Mutating a nanobody against a DUF7351 domain-containing protein

The target is a DUF7351 domain-containing protein from unclassified Halobacteriales.

Target sequence: MTRGPKTLDATCSICDTELSARYEDAIVSVSCENGHDYPRDFLPPKAVTGRTLEEAISIQKRRTLHDCELVRTGVCPACFDDVERRHTVLDVSQASHVLVATCEGCGRVSGAPLGMFLLREPPVVAFYHDHGVDVTETPLWELELVIAEPTVCSEDPLRLSLSIQRDGERLTLVVNTHARLLDSERACVTN

Starting nanobody, numbered sequentially along the chain: QVQLVESGGGLVQPGGRLRLSCAASGFIFGLYTMQWYRQSPGTERELVAAINAGGDSTDYGDSVKGRFTISRDNAKTTVYLEMNSLKPEDTATYYCSAGFLLLTYWGRGTQVTVSS

Folding the sequences together gives this model.
Amino acid sequence: MTRGPKTLDATCSICDTELSARYEDAIVSVSCENGHDYPRDFLPPKAVTGRTLEEAISIQKRRTLHDCELVRTGVCPACFDDVERRHTVLDVSQASHVLVATCEGCGRVSGAPLGMFLLREPPVVAFYHDHGVDVTETPLWELELVIAEPTVCSEDPLRLSLSIQRDGERLTLVVNTHARLLDSERACVTN
Amino acid sequence: QVQLVESGGGLVQPGGRLRLSCAASGFIFGLYTMQWYRQSPGTERELVAAINAGGDSTDYGDSVKGRFTISRDNAKTTVYLEMNSLKPEDTATYYCSAGFLLLTYWGRGTQVTVSS
Repeated sequence: MTRGPKTLDATCSICDTELSARYEDAIVSVSCENGHDYPRDFLPPKAVTGRTLEEAISIQKRRTLHDCELVRTGVCPACFDDVERRHTVLDVSQASHVLVATCEGCGRVSGAPLGMFLLREPPVVAFYHDHGVDVTETPLWELELVIAEPTVCSEDPLRLSLSIQRDGERLTLVVNTHARLLDSERACVTN
Repeated sequence: QVQLVESGGGLVQPGGRLRLSCAASGFIFGLYTMQWYRQSPGTERELVAAINAGGDSTDYGDSVKGRFTISRDNAKTTVYLEMNSLKPEDTATYYCSAGFLLLTYWGRGTQVTVSS
């Protein structure tokens, strides 16, 4: 099954050219005309049958956010048993801090960058809303927090800071290693 | 450091079987969607099979559907491709690939040759 390419109402964060999406062989992929590819993600054919590409992308996002919410509460998205959660730092240049959950029942491993777990926090929702962004309807590649690279605030206990910026305003979040929000601050960016 | 190392390729007669393996290291294997791709000289790389992170959902290219099976063993950090009823058209270099969010990794490939 093949759908697209379809031009998205979005631009590449690297080169500012248009993004396009396609669904091919159970993979959703996003790229720009200058060859900057975003990672492909699996979406089974049943999820796209009888739907547009935009609907399929929305389904993928909603599933991902649901899984993150269950993991945050200590529950396996697949079998609802308890999960062991662990902070891990990947050897990559962005989104390197991830929360990894291993199911004690079925053994499923789930995980995401810390910013993914914060998208529904009231200060985050409010910040995006005030800047014209509906988090529930906005694709993940358009939400800067998803790939935000944390900086270390303190080391005992380990505390991490994530920041995003829109329209001359910065939101700064302080979190622990289980993506629990400890503090938030909004400030105007000065030149 | 991330490594994807394919093995199990070789020369086989038409109608034969092979099992490819891809041993993964340097990343949290259970987070990644795993794929097999193949490429013959002068052609573009094509998807052969894909399996989601949980191992409960798979997809296949039309030309291999019903003959090939992808599976994964998360405890051994290994993905497999069982290839049955092999045809000369299946001759290619087979590549393992892993994807998670913004990250994609590729192996070096293993050669499969199907001929009399």

All structures and binding changes here are computed from predicted interfaces, and none is measured.

1. The first candidate has I28P and L31F in CDR1 and S57Y in CDR2. Predicted outcome: loss of affinity. In the starting baseline, binder Ile28 rests on target Thr88 and Val100, Leu31 on target Val100 and the Val109 to Gly111 strand, and Ser57 on target Phe42. The candidate cannot be placed reliably. Proline's rigidity or phenylalanine's bulk could disturb CDR1, but no mutation can be singled out.

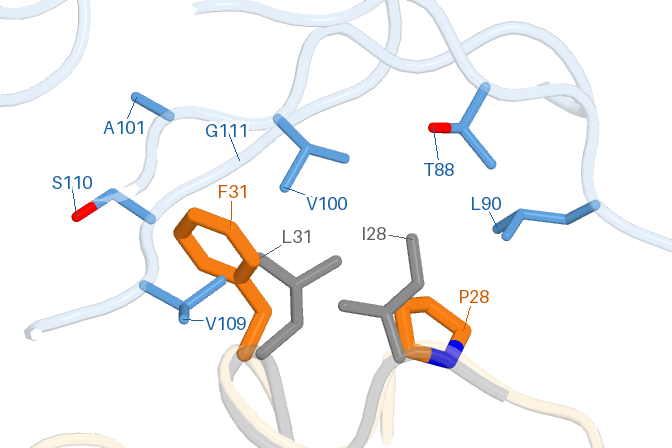
I28P and L31F are overlaid on the earlier pose near target Thr88, Val100 and Val109, with old side chains gray, new ones orange and target residues blue. These views use one predicted model apiece and draw its polar contacts as dashes; only those that persist from model to model count as bonds in the text.

2. As for A50P in CDR2, the binder is predicted to end up binding better. Ala50 only grazes target Ile27 and Phe42, whereas the proline ring packs against both and against Asp25. Filling that largely hydrophobic space plausibly outweighs binder Ile28 losing contact with target Val100. Pro50 joins the baseline.

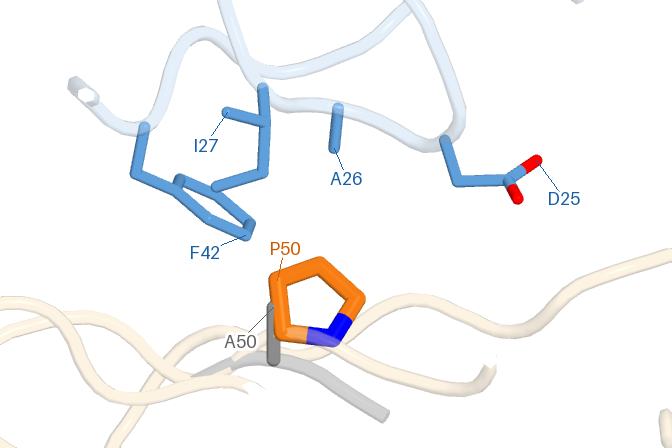
A50P is shown with target Asp25, Ala26, Ile27 and Phe42.

3. Carrying G99L in CDR3, the binder forms a stronger modelled interaction than the baseline. Gly99 hardly reaches target Arg40, while leucine lies against it, and arginine's long aliphatic stem is a reasonable partner for a nonpolar group. Binder Leu101 also gains a backbone-to-backbone hydrogen bond with Arg40, suggesting a better seated loop. Leu99 is kept.

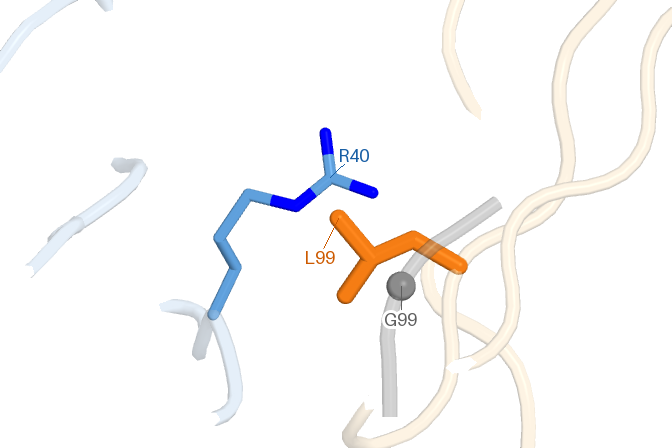
G99L is shown beside target Arg40.

4. This candidate pairs L31K in CDR1 with T58V in CDR2. Predicted outcome: a large loss of affinity. Binder Leu31 covers target Val100, Val109 and Ser110, while Thr58 merely brushes target Phe42 and Pro45. No dependable pose emerges. A charge on the valine patch is the likelier problem, though the mutations are not tested separately.

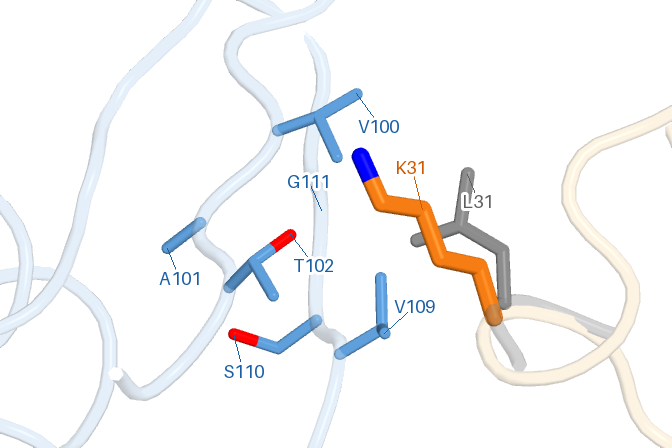
L31K is overlaid on the earlier pose near target Val100, Val109 and Ser110.

5. With N52D and S57Y in CDR2 and L101S in CDR3, the binder is expected to bind better. Asp52 stays on target Phe42, and Tyr57 extends its contact from Phe42 to Pro44, both good partners for an aromatic ring. Ser101 gives up leucine's packing on target Pro39 and Pro113, but keeps the backbone pairing with Arg40 and adds another backbone hydrogen bond to it. Binder Gln35 and Tyr37 gain hydrogen bonds to target Asp25, while Phe100 leaves target Gly111. The credit cannot be divided, and all three mutations enter the baseline.

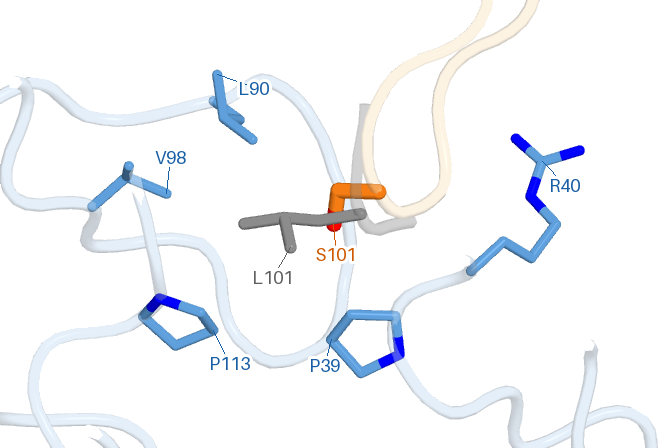
L101S is shown with target Pro39, Arg40 and Pro113.

6. Carrying S101F in CDR3, the binder has a weaker predicted interaction than the baseline. The ring packs on target Pro39, Ala95 and Pro113, but Ser101's backbone bonds to Arg40 disappear. Binder Gln35 and Tyr37 also lose target Asp25, and binder Asp59 comes close to that like charge. The added hydrophobic contact apparently does not pay for the disrupted polar network.

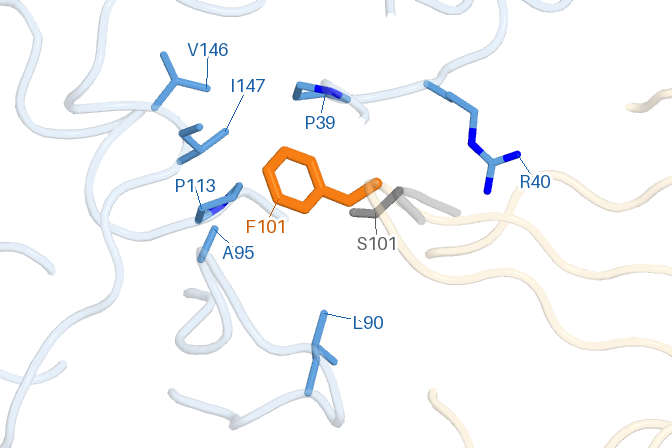
S101F is shown among target Pro39, Arg40, Ala95 and Pro113.

7. The next candidate is I51E in CDR2. Predicted outcome: loss of affinity. Both side chains make only glancing contact with target Phe42, and binder Leu102 loses its packing on target Gln94. The contacts explain little. Position 51 usually faces into a nanobody's core, so a charge may unsettle the loop.

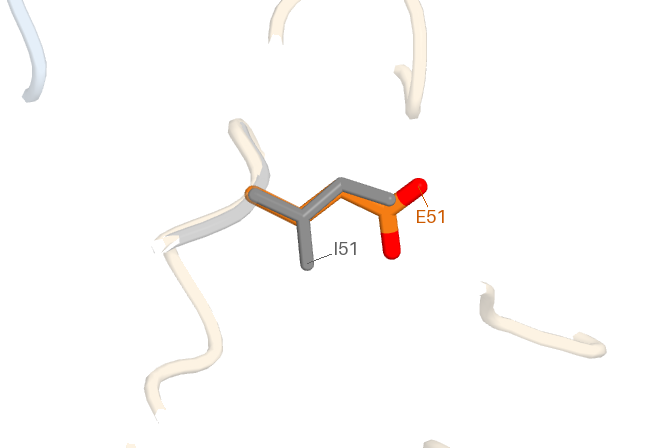
I51E is shown with no target residue near enough to draw.

8. As for T33V in CDR1, Y57M in CDR2 and S101W in CDR3, the modelled binder ends up binding worse. Val33 retains target Phe42, and Met57 retains Phe42 and Pro44. Trp101 reaches target Pro39, Pro113 and Met116, and binder Phe100 regains target Gly111. One backbone bond from position 101 to Arg40 survives, but the backbone-to-backbone pairing goes. That echoes S101F, though the other mutations may contribute.

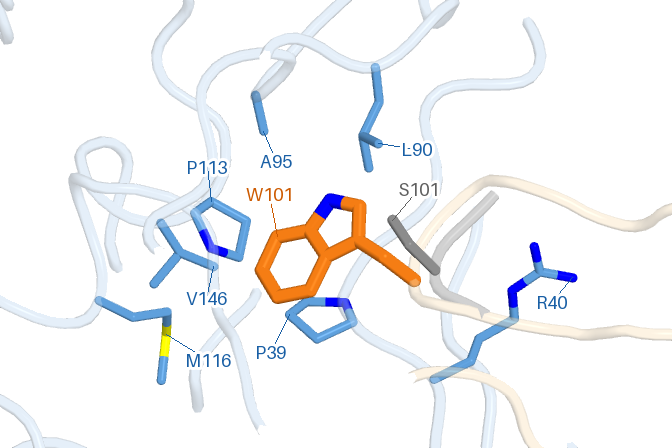
S101W is shown with target Pro39, Arg40, Pro113 and Met116.

9. Carrying I51L in CDR2 with S101Y and L102I in CDR3, the binder forms a much weaker computed interaction than the baseline. Position 51 loses its faint touch on target Phe42. Tyr101 spreads over target Pro39, Leu90, Ala95 and Pro113, again without the backbone pairing to Arg40. Ile102 keeps target Asp37, Val92 and its own Arg40 bond but drops Gln94. A shifted CDR3 is a possible cause, with no single mutation isolated.

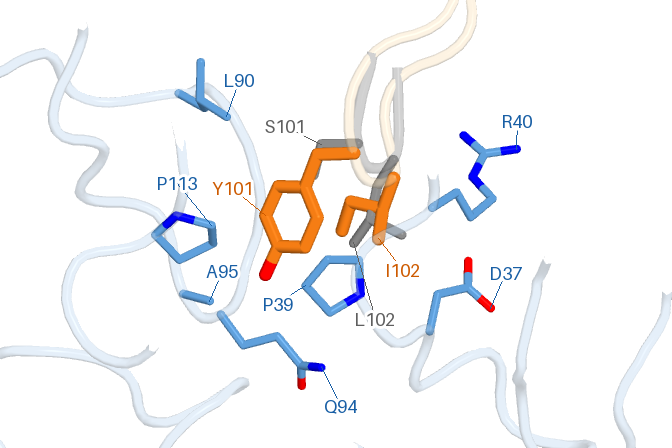
S101Y and L102I are shown with target Asp37, Pro39, Arg40 and Gln94.

10. Here the only mutation is S101E in CDR3. Predicted outcome: a large loss of affinity. Glutamate packs on target Pro39 and keeps a backbone bond to Arg40, but forms no salt bridge and loses serine's backbone-to-backbone pairing. An unpaired charge in these mostly nonpolar surroundings probably adds to the cost.

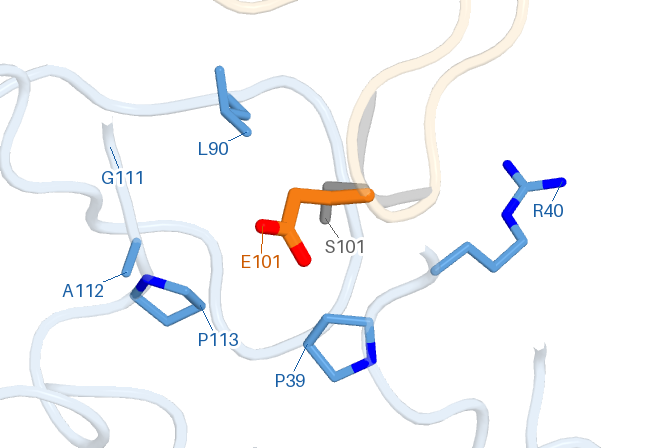
S101E is shown near target Pro39, Arg40 and Pro113.

11. With L102R and L103T in CDR3, the binder is predicted to bind worse. Arg102 hydrogen-bonds to target Gln94 and the Asp37 backbone but gives up leucine's packing on Val92. Thr103 keeps Val92 while losing target Leu90 and the backbone bond to Arg40. The new polar contacts seem a poor trade for two leucines covering a hydrophobic patch.

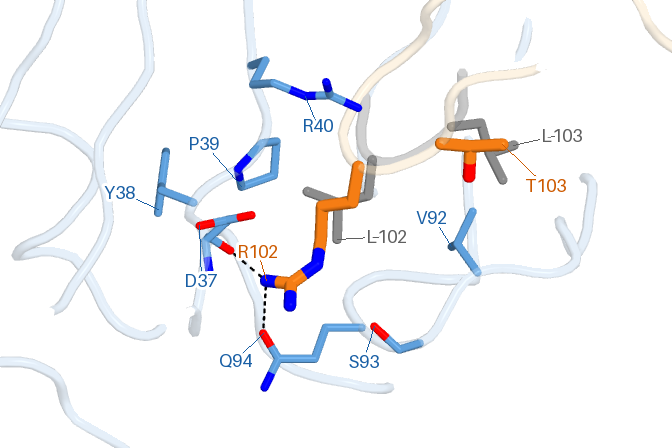
L102R and L103T are shown with target Asp37, Arg40, Val92 and Gln94.

12. Carrying G30S in CDR1, G54F in CDR2 and T104S in CDR3, the binder has a far weaker modelled interaction than the baseline. Ser30 and Phe54 pack on target Val109 and Arg108, respectively, which the glycines scarcely reach. Ser104 loses threonine's hydrogen bond to target Arg40, and binder Leu103 loses its backbone bond there too. A loosened hold on Arg40 or the loss of glycine flexibility could be responsible.

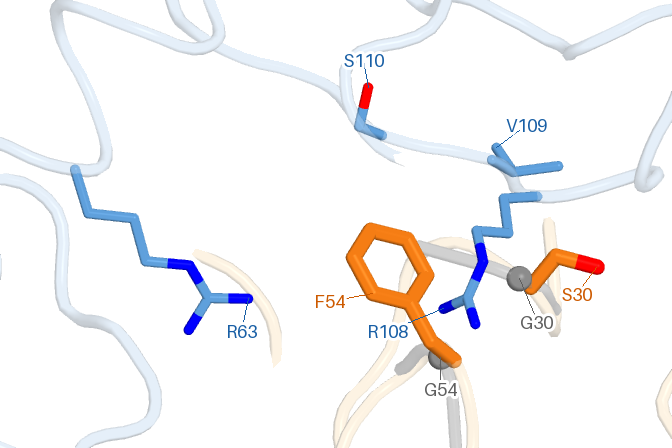
G30S and G54F are shown near target Arg108 and Val109.

13. This candidate combines I51W, G54E and D56Y, all in CDR2. Predicted outcome: loss of affinity. Trp51, like isoleucine, hardly meets target Phe42. Glu54 gains a salt bridge with target Arg108, while Tyr56 surrenders aspartate's bridge to it and only skims target Lys46. Binder Tyr57 gains target Pro45 and Phe100 gains Gly111, but Pro50 loses target Ala26 and Phe42, and Asp59 loses Pro45. The salt bridge is only relocated, and the loop seems to fit less well.

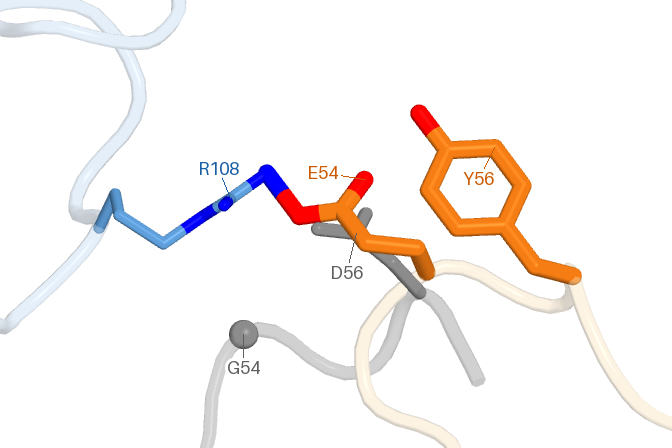
G54E and D56Y are shown by target Arg108, with the old binder overlaid on the new pose.

14. As for D59K in CDR2, the binder is expected to end up binding much worse. Asp59 packs on target Pro45, and with lysine there is no trustworthy pose. Since Asp59 sits near target Asp25 in some earlier models, reversing the charge might look attractive. The baseline's contacts do not explain the loss.

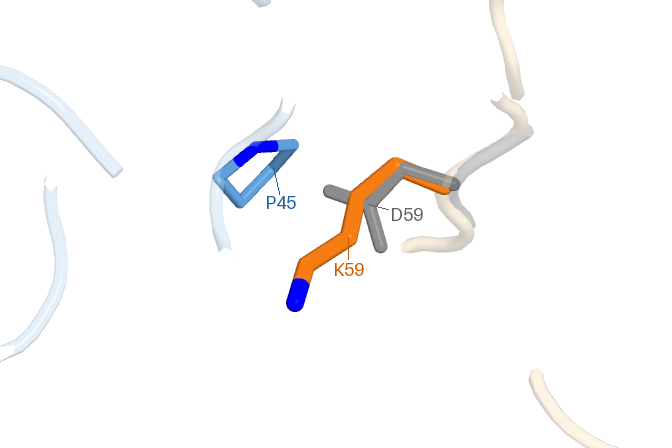
D59K is overlaid on the earlier pose beside target Pro45.

15. Carrying G30A in CDR1 with S101T and T104D in CDR3, the binder forms a much weaker predicted interaction than the baseline. Ala30 packs on target Val109, and Asp104 turns a hydrogen bond with target Arg40 into a salt bridge. However, Thr101 loses serine's backbone bonds to Arg40. Binder Gln35 and Tyr37 let go of target Asp25, with Tyr37 switching to Arg40, while Ile28 and Leu47 pick up target Thr88 and Ile27, respectively. The bridge apparently cannot offset the other changes.

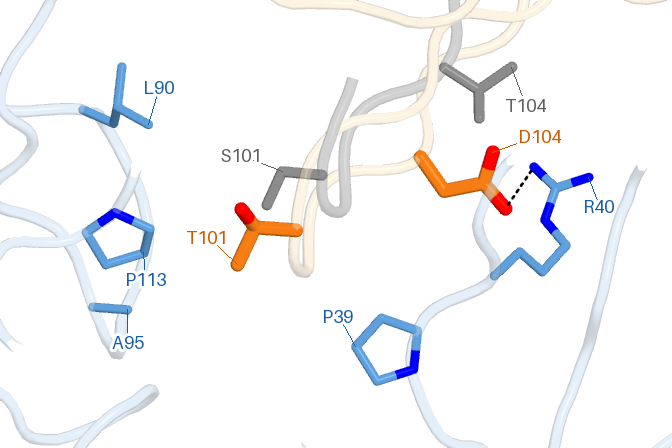
S101T and T104D are shown with target Pro39, Arg40 and Pro113.

16. The next candidate is G30D alone, in CDR1. Predicted outcome: a large loss of affinity. Aspartate presses on target Val109, which glycine barely reaches, putting a charge against a hydrophobic side chain. The serine and alanine candidates also lose heavily, albeit with other mutations, so this position may need glycine's small size or backbone freedom.

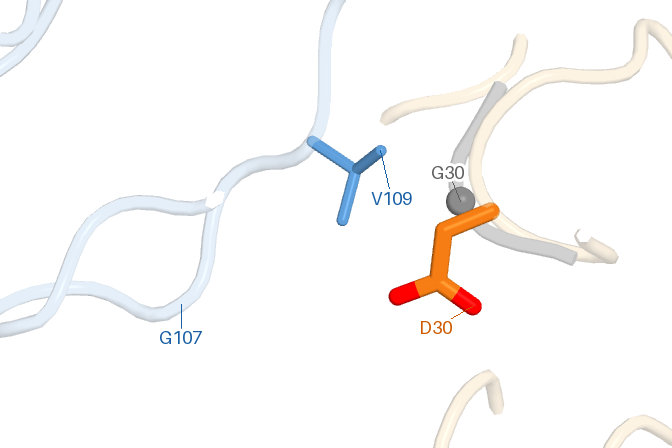
G30D is shown next to target Gly107 and Val109.

17. With P50A in CDR2 and F100Y in CDR3, the binder is predicted to bind better. Restoring Ala50 reduces proline's packing on target Ala26 and Phe42 to light contact, while binder Asp59 picks up Ala26. Tyr100 keeps target Leu90, loses Val98 and hydrogen-bonds to the target's Gly111 backbone. The new hydroxyl is an appealing explanation, especially as proline helps in candidate 2, but the mutations are not separated in this background. Both are kept.

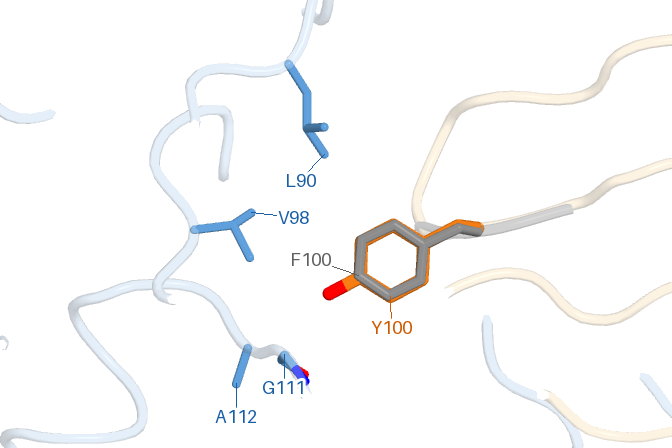
F100Y is shown with target Leu90, Val98, Gly111 and Ala112.

Candidate 17 is the best overall, with a confidently modelled interface and far better predicted binding than the start. Its net mutations are N52D, S57Y, G99L, F100Y and L101S.

Final sequence: QVQLVESGGGLVQPGGRLRLSCAASGFIFGLYTMQWYRQSPGTERELVAAIDAGGDYTDYGDSVKGRFTISRDNAKTTVYLEMNSLKPEDTATYYCSALYSLLTYWGRGTQVTVSS

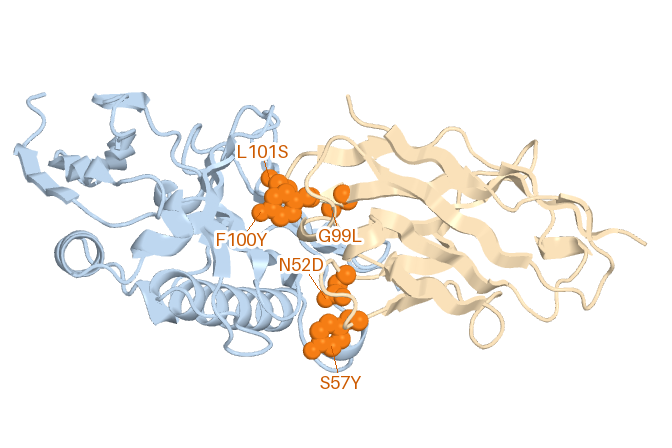
The final complex has the target in pale blue, the binder in pale orange and side chains that differ from the start as orange spheres.

The predictions favor a binder whose CDR3 wraps target Arg40, with Leu99 packing against it, the backbone of positions 101 to 103 hydrogen-bonding to it, and Thr104 adding a further bond. Serine suits position 101. Both serine and leucine allow the backbone-to-backbone pairing there, while every replacement tried for serine loses it. Beside this polar anchor, the models favor leucines at 102 and 103 over target Val92, and Tyr100 resting on target Leu90 and bonding to Gly111.

Elsewhere, the favored design puts aliphatic Ile28 and Leu31 on the target's Val100 patch and keeps Gly30 and Ile51. Binder Thr33, Asp52 and aromatic Tyr57 cover target Phe42, Asp56 pairs with target Arg108, and Asp59 lies on target Ala26 and Pro45. Binder Gln35 and Tyr37 supply hydrogen bonds to target Asp25.

The predictions argue against aromatics at 101, acidic residues at 30, 51 or 101, lysine at 59, and probably polar replacements for the interface leucines at 31, 102 and 103. Extra packing or a new salt bridge does not rescue the candidates that give up backbone bonds to Arg40 from position 101.